User: How can a nanobody grip a surface that mixes small side chains, exposed backbone, aromatic rings and charges of both signs? The target is carbonic anhydrase from a Candidatus Magasanikbacteria bacterium.

Target sequence: MAKQIESALVRCMDYRLTSRVNTWMEEQGIMDMCDIISLAGASQAVVVDVDSPDARCLLRQIRLAKELHGIQTLYLMHHTDCGAYGGHGAFENETQEQEKHIADMHKAKKLIEEQFDTLSVVCVLAVMTSDTDIDFVEQE

Starting nanobody: EVQLVESGGGQVETGGSLRLSCQASGSTSDIIVMAWFRQRPGKEREFVATIWILDDYTTYGSSVKGRFTISRDNAKSTVYLQMNSLKPEDTAVYYCYANYFGRESWGQGTQVTVSS

In silico complex, binder last:
């Protein structure tokens, strides 16, 4: 019944992401073969409180993608100027902003890989260079 | 909507300390971050410090890091700025700021004057 696929993507709900993220997915070869999990702040909820309703919802979606569709890779994508992080204005500069997102993605990666030890988590930062232009940067 | 009221400003000598307070009211459960900005004479408003309400993560402007500390009191919807080792360059109007999902509120400001 459920088709087996390679990956799922966790991303923010921000409307500016839709077109560019779809292009990025095509470039990765995962378009139409990747489950989409979208919520404000992406993996922020897991980092702040793993028992929160949003964190439980996110983790349940990841479990379903793994159990029903057989995903092996989870892409965790945060973006700069994210409303759930207070936007650019919550930071002194771009470096501080990117460091906060990267730190949170790494914390979320650790938590998720501990719960799903066969799942590989890849962190990607979508750097908003304008409202219409995004640089996607995979994190170590 | 969120309303912000600063207090604690005043005059202090170089090397001294002050503690600013910002009381938030209204839709305070919607707040994502609270921050302090300042406007020095003849300058544009500049970033001082931010605290994330959900996890108490903090960041600081490069000119105040190590001297200023942002903190909050969970029970009172209040954010503080502890300012130590003050310099004449810290003379400014200090503004409290809140962001709640892209909406912003600013306080009226409190004057800090650091004399030689």
């Amino acid at each position: 019944m459920a088709k087996q696929i390679e990956s799922a993507l966790v991303r923010c709900m921000d409307y500016r992401l839709t077109s560019r993220v779809n292009t990025w997915m095509e470039e990765q070869g995962i378009m139409d073969m990747c489950d989409i999990i979208s919520l404000a702040g992406a993996s922020q909820a897991v980092v702040v409180d793993v028992d929160s309703p949003d964190a439980r919802c996110l983790l349940r979606q990841i479990r379903l993608a793994k159990e029903l569709h057989g995903i092996q890779t989870l892409y965790l994508m945060h973006h700069t100027d994210c409303g759930a992080y207070g936007g650019h204005g919550a930071f002194e500069n771009e470096t501080q902003e990117q460091e906060k997102h990267i730190a949170d993605m790494h914390k979320a990666k650790k938590l998720i890989e501990e719960q799903f030890d066969t799942l590989s988590v890849v962190c990607v930062l979508a750097v908003m260079t304008s409202d219409t232009d995004i640089d996607f940067v995979e994190q170590e | 909507e969120v309303q912000l009221v600063e207090s604690g400003g005043g005059q202090v000598e170089t090397g001294g300390s002050l503690r600013l307070s910002c009381q938030a009211s209204g839709s305070t459960s919607d707040i994502i971050v609270m921050a302090w900005f300042r406007q020095r004479p003849g300058k544009e408003r500049e970033f001082v410090a931010t605290i994330w309400i959900l996890d108490d993560y903090t960041t600081y402007g490069s000119s105040v890091k190590g001297r200023f500390t942002i903190s909050r009191d969970n029970a009172k919807s209040t954010v503080y700025l502890q300012m130590n080792s003050l310099k004449p360059e810290d003379t400014a109007v200090y503004y409290c700021y809140a962001n709640y999902f892209g909406r912003e509120s600013w306080g009226q400001g409190t004057q800090v004057t650091v004399s030689s």

Reply: It has to match shape while giving buried polar groups suitable partners. At the start, binder CDR1 meets target A84, Y85 and A90, while CDR2 and the neighbouring framework reach toward target F91, E92, Q96 and K100. Numbering runs sequentially along each chain, rather than by an antibody scheme. All structures and outcomes here are computed predictions, untested by experiment.

User: What does D55N do in the binder's CDR2?

Reply: Predicted binding is stronger, and this variant becomes the current lead. Binder D55 forms a salt bridge with target K100 but also lies near the negative D104. Neutral asparagine gives up both and rests against target V48. Relief from repulsion, or the new contact, may outweigh the lost bridge.

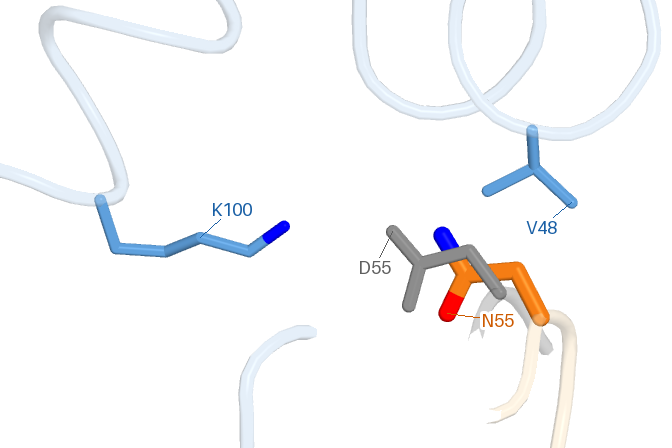
D55N near target V48 and K100, with the old side chain gray, the new one orange and target residues blue. Only one of the repeated predictions is pictured each time, with dashes for its possible hydrogen bonds; only those that persist from model to model count as bonds in the text.

User: How about I32Y in CDR1 with Y57F in CDR2?

Reply: The pair is far inferior by the score. In the lead, binder I32 sits against target A84 and Y85, and binder Y57 against target K100. The variant cannot be placed reliably. Added bulk at 32 or the missing hydroxyl at 57 could be responsible.

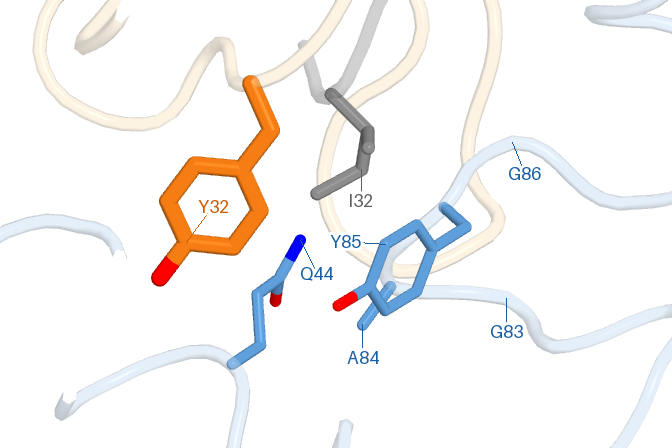
I32Y beside target Q44, G83, A84, Y85 and G86.

User: And T59D, also in CDR2?

Reply: It is much less likely to bind, by the model. Binder T59 lies against target Q96, while the aspartate variant has no dependable placement. Perhaps a charge is too costly to bury there.

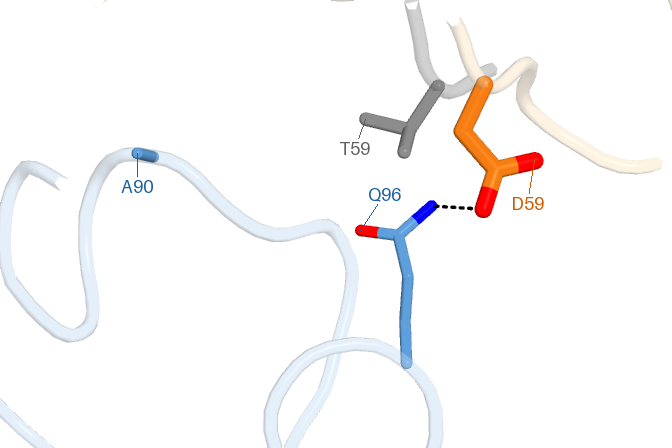
T59D with target A90 and Q96.

User: What happens with F101Y in CDR3?

Reply: Predicted binding is essentially unchanged, so the lead stays. Binder F101 makes no consistent target contact, and tyrosine only grazes target G83 and A84. The added hydroxyl seems to have little to do.

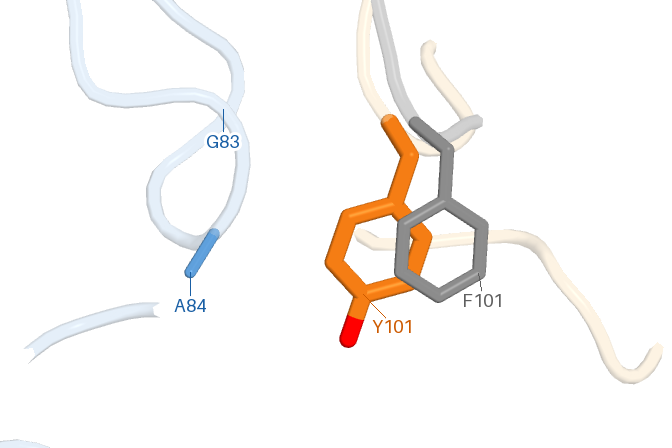
F101Y near target G83 and A84.

User: What about V33F in CDR1 plus L54F in CDR2?

Reply: Predicted binding is far weaker. Binder V33 nestles against target G86 and A90, while binder L54 skims target V48. With both rings added, the arrangement becomes uncertain. Crowding at 33 is plausible, but the swaps cannot be separated.

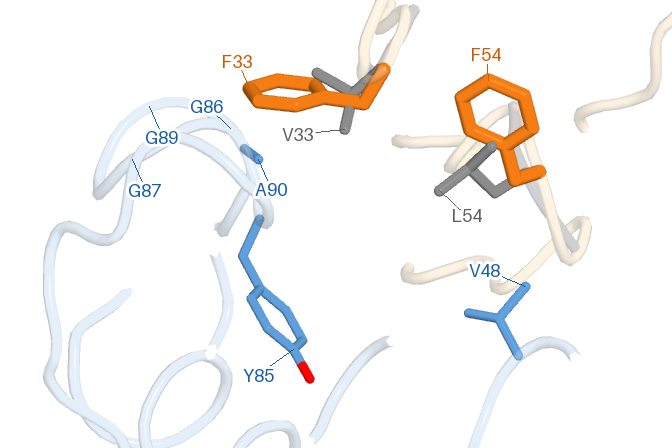
V33F and L54F laid onto the earlier design's pose, with target V48, Y85, G86, G87, G89 and A90.

User: Suppose CDR1 gets smaller side chains, with I32V and V33A?

Reply: By the score, that is far inferior. The original pair covers target A84, Y85, G86 and A90, and the trimmed version finds no convincing fit. Shrinking both neighbours may remove too much nonpolar surface.

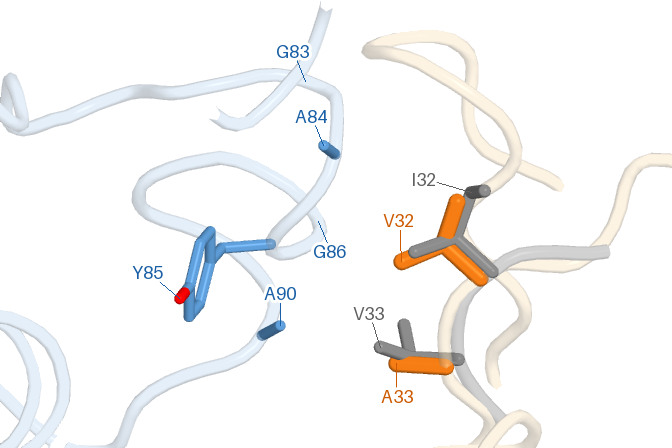
I32V and V33A with target G83, A84, Y85, G86 and A90.

User: How does Y97I in CDR3 fare?

Reply: It is about as likely to bind, by the model, and is not kept. Binder Y97 brushes target G86 and G89, whereas isoleucine makes no lasting contact. Binder I32 also loses target Y85, and binder N99 loses a hydrogen bond to the target G86 backbone, apparently at little net cost.

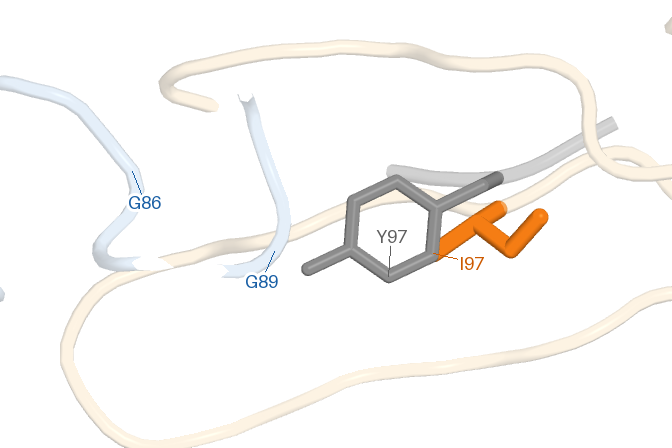
Y97I near target G86 and G89.

User: What does W52F do in CDR2?

Reply: It is superior by the score and joins D55N in the current lead. Binder W52 hydrogen-bonds to the backbone of target Y85 and contacts A90 and F91. Phenylalanine cannot make that bond, and instead lies against target Y85 and F91. Contact among these rings may compensate, though the gain is not clearly explained.

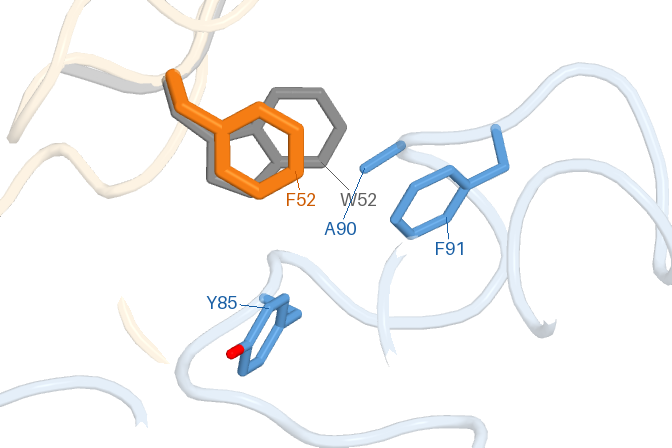
W52F with target Y85, A90 and F91.

User: And V33A by itself?

Reply: Predicted binding is weaker. Binder V33 touches target G86 and A90, but alanine only just reaches A90. Binder F52 picks up contact with target A90, while binder N55 loses target V48. Valine's branches probably fill space that a lone methyl cannot.

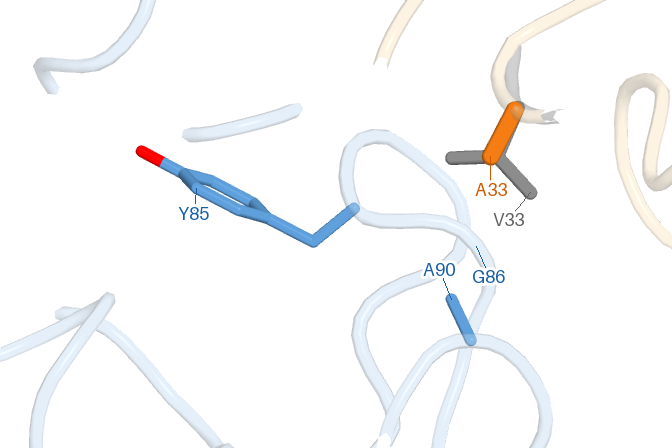
V33A beside target Y85, G86 and A90.

User: What about I32V together with L54G?

Reply: The two are level with the lead by the score, so neither is kept. Binder position 32 retains target A84 but loses Y85. Binder L54 skirts target Q44 and V48, and glycine keeps only a faint touch on V48. Binder F101 gains contact with target A84, possibly offsetting the losses.

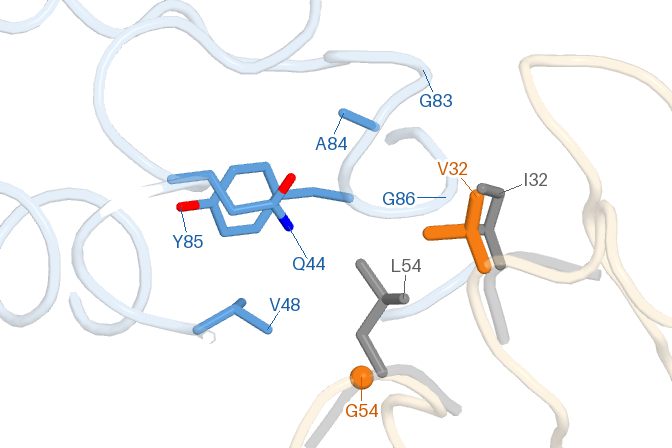
I32V and L54G with target Q44, V48, G83, A84, Y85 and G86.

User: How about I32W with Y57R?

Reply: By the model, this variant is far less likely to bind. No trustworthy arrangement replaces the contacts of binder I32 with target A84 and Y85, or binder Y57 with target K100. Tryptophan may be too large, or arginine may repel that lysine.

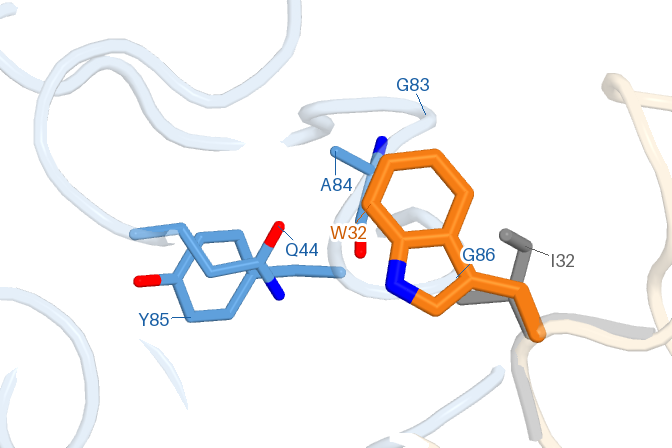
I32W laid onto the earlier design's pose, with target Q44, G83, A84, Y85 and G86.

User: What does I32V do alone?

Reply: Predicted binding holds about steady, and the lead is unchanged. Valine keeps isoleucine's contacts with target A84 and Y85, and binder S62 gains a hydrogen bond to target E92. Trimming appears easier at 32 than at 33.

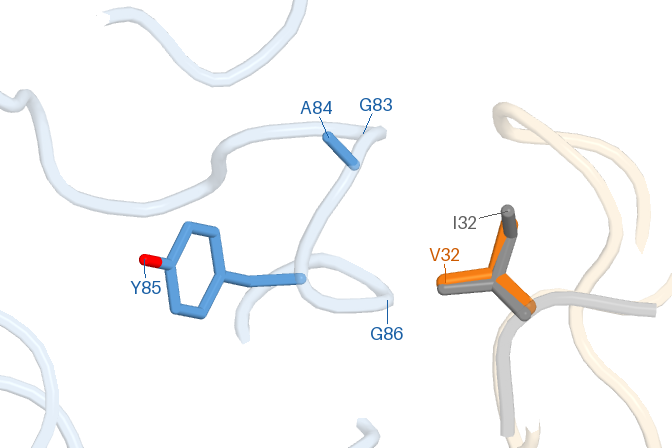
I32V near target G83, A84, Y85 and G86.

User: And T50I in CDR2 with Y97R in CDR3?

Reply: That combination is far inferior by the score. Binder T50 sits against target A90 and hydrogen-bonds to its backbone, while binder Y97 grazes target G89. The variant's position is unresolved. Isoleucine lacks the hydroxyl for that bond, but arginine's length and charge could also be at fault.

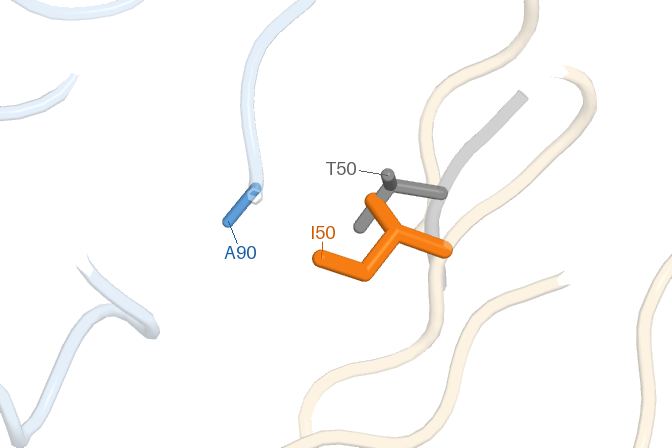
T50I beside target A90.

User: What happens with Y57D and F101Y?

Reply: Predicted binding is stronger, and both swaps enter the current lead. Binder Y57 lies along target K100, whereas aspartate forms a salt bridge with it, despite the nearby target D104. Binder F52 now reaches K100 too. Neither ring at binder position 101 makes steady contact, and F101Y alone made little difference earlier, so Y57D is the likelier cause, although it is not tested alone.

Binder D55 had the same charged neighbours, yet neutralizing it helped. Exactly where the acid sits may therefore matter.

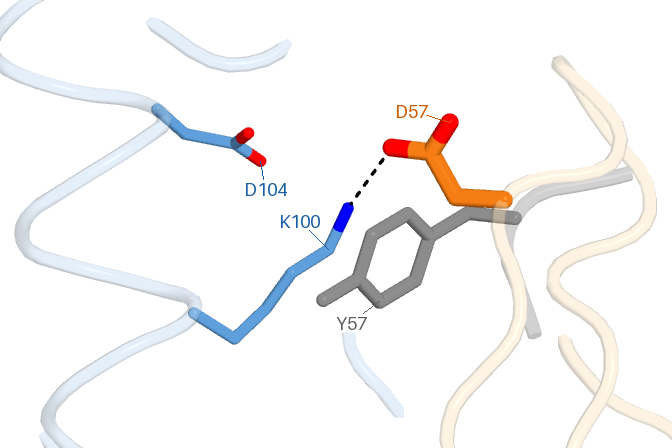
Y57D with target K100 and D104.

User: How does I32V fare on this lead?

Reply: There is no real difference by the score, so isoleucine stays. Valine holds target A84 but loses Y85, while binder Y101 gains contact with target G83 and A84. The CDR3 ring may make up for the shorter side chain.

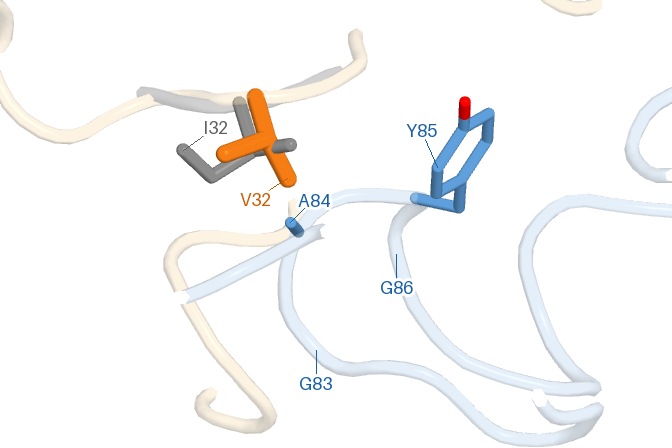
I32V alongside target G83, A84, Y85 and G86.

User: What about T50E?

Reply: Predicted binding is much weaker. Binder T50 fits against target A90 and bonds to its backbone, but with glutamate no credible complex emerges. The longer, charged side chain probably cannot reproduce threonine's close fit or donate a hydrogen bond. This single swap shows that the position is sensitive.

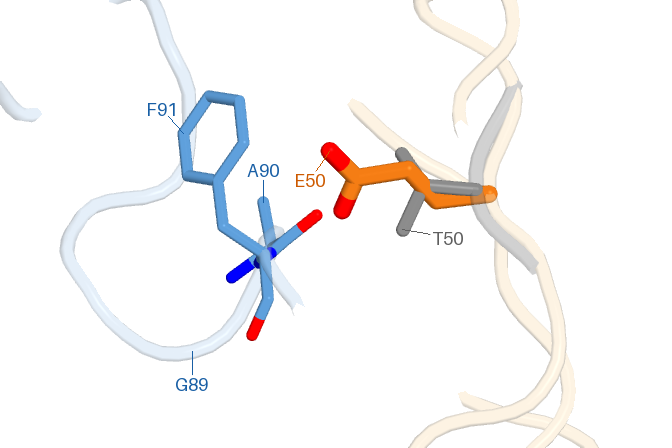
T50E laid onto the earlier design's pose, with target G89, A90 and F91.

User: And F52W with L54G?

Reply: This variant is more likely to bind, by the model, and becomes the current lead. Tryptophan keeps phenylalanine's contacts with target Y85, F91 and K100 and restores the hydrogen bond to the Y85 backbone. At binder position 54, leucine's contact with target V48 dwindles to a graze with glycine. Binder T59 gains a hydrogen bond to target Q96, while binder I32 loses target Y85.

Since W52F helped earlier, the preferred ring seems to depend on its surroundings. Glycine's flexibility or the acid at 57 might help tryptophan settle, but neither swap in this pair can be credited alone.

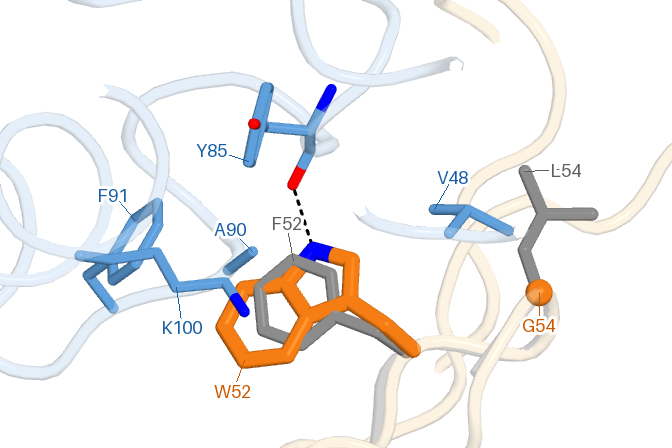
F52W and L54G with target V48, Y85, A90, F91 and K100.

User: Which design is best overall?

Reply: That last variant, which carries L54G, D55N, Y57D and F101Y, with the original W52 restored. Its predicted binding is far stronger than the starting nanobody's, and its interface is modelled with confidence.

Final nanobody: EVQLVESGGGQVETGGSLRLSCQASGSTSDIIVMAWFRQRPGKEREFVATIWIGNDDTTYGSSVKGRFTISRDNAKSTVYLQMNSLKPEDTAVYYCYANYYGRESWGQGTQVTVSS

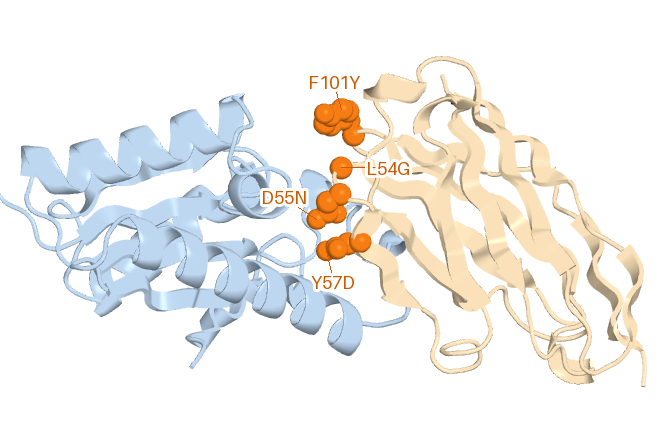
The whole final complex, with the target pale blue, the binder pale orange and side chains that differ from the start as orange spheres.

User: So what does this target want from a binder?

Reply: The predictions favor a close fit along target A84 to F91. That means compact, branched side chains in the binder's CDR1, isoleucine or valine at 32 and valine at 33. Binder T50 supplies a small hydroxyl for the target A90 backbone, and binder position 52 supplies an aromatic ring against target Y85 and F91, with tryptophan in the best combination.

Toward target K100, they favor an acid at binder position 57 alongside neutral N55, which contacts target V48. Binder T59 offers an uncharged partner for target Q96. Framework F47, Y60 and S62 support the interface at target F91, E92 and Q96, and binder N99 meets target G86, though none of these is varied. Binder positions 54, 97 and 101 look more peripheral.

Avoid acids at binder positions 50 and 59, and alanine at 33. Large rings in CDR1, isoleucine at 50 and arginine at 57 or 97 also look risky, though each appears only in a paired swap.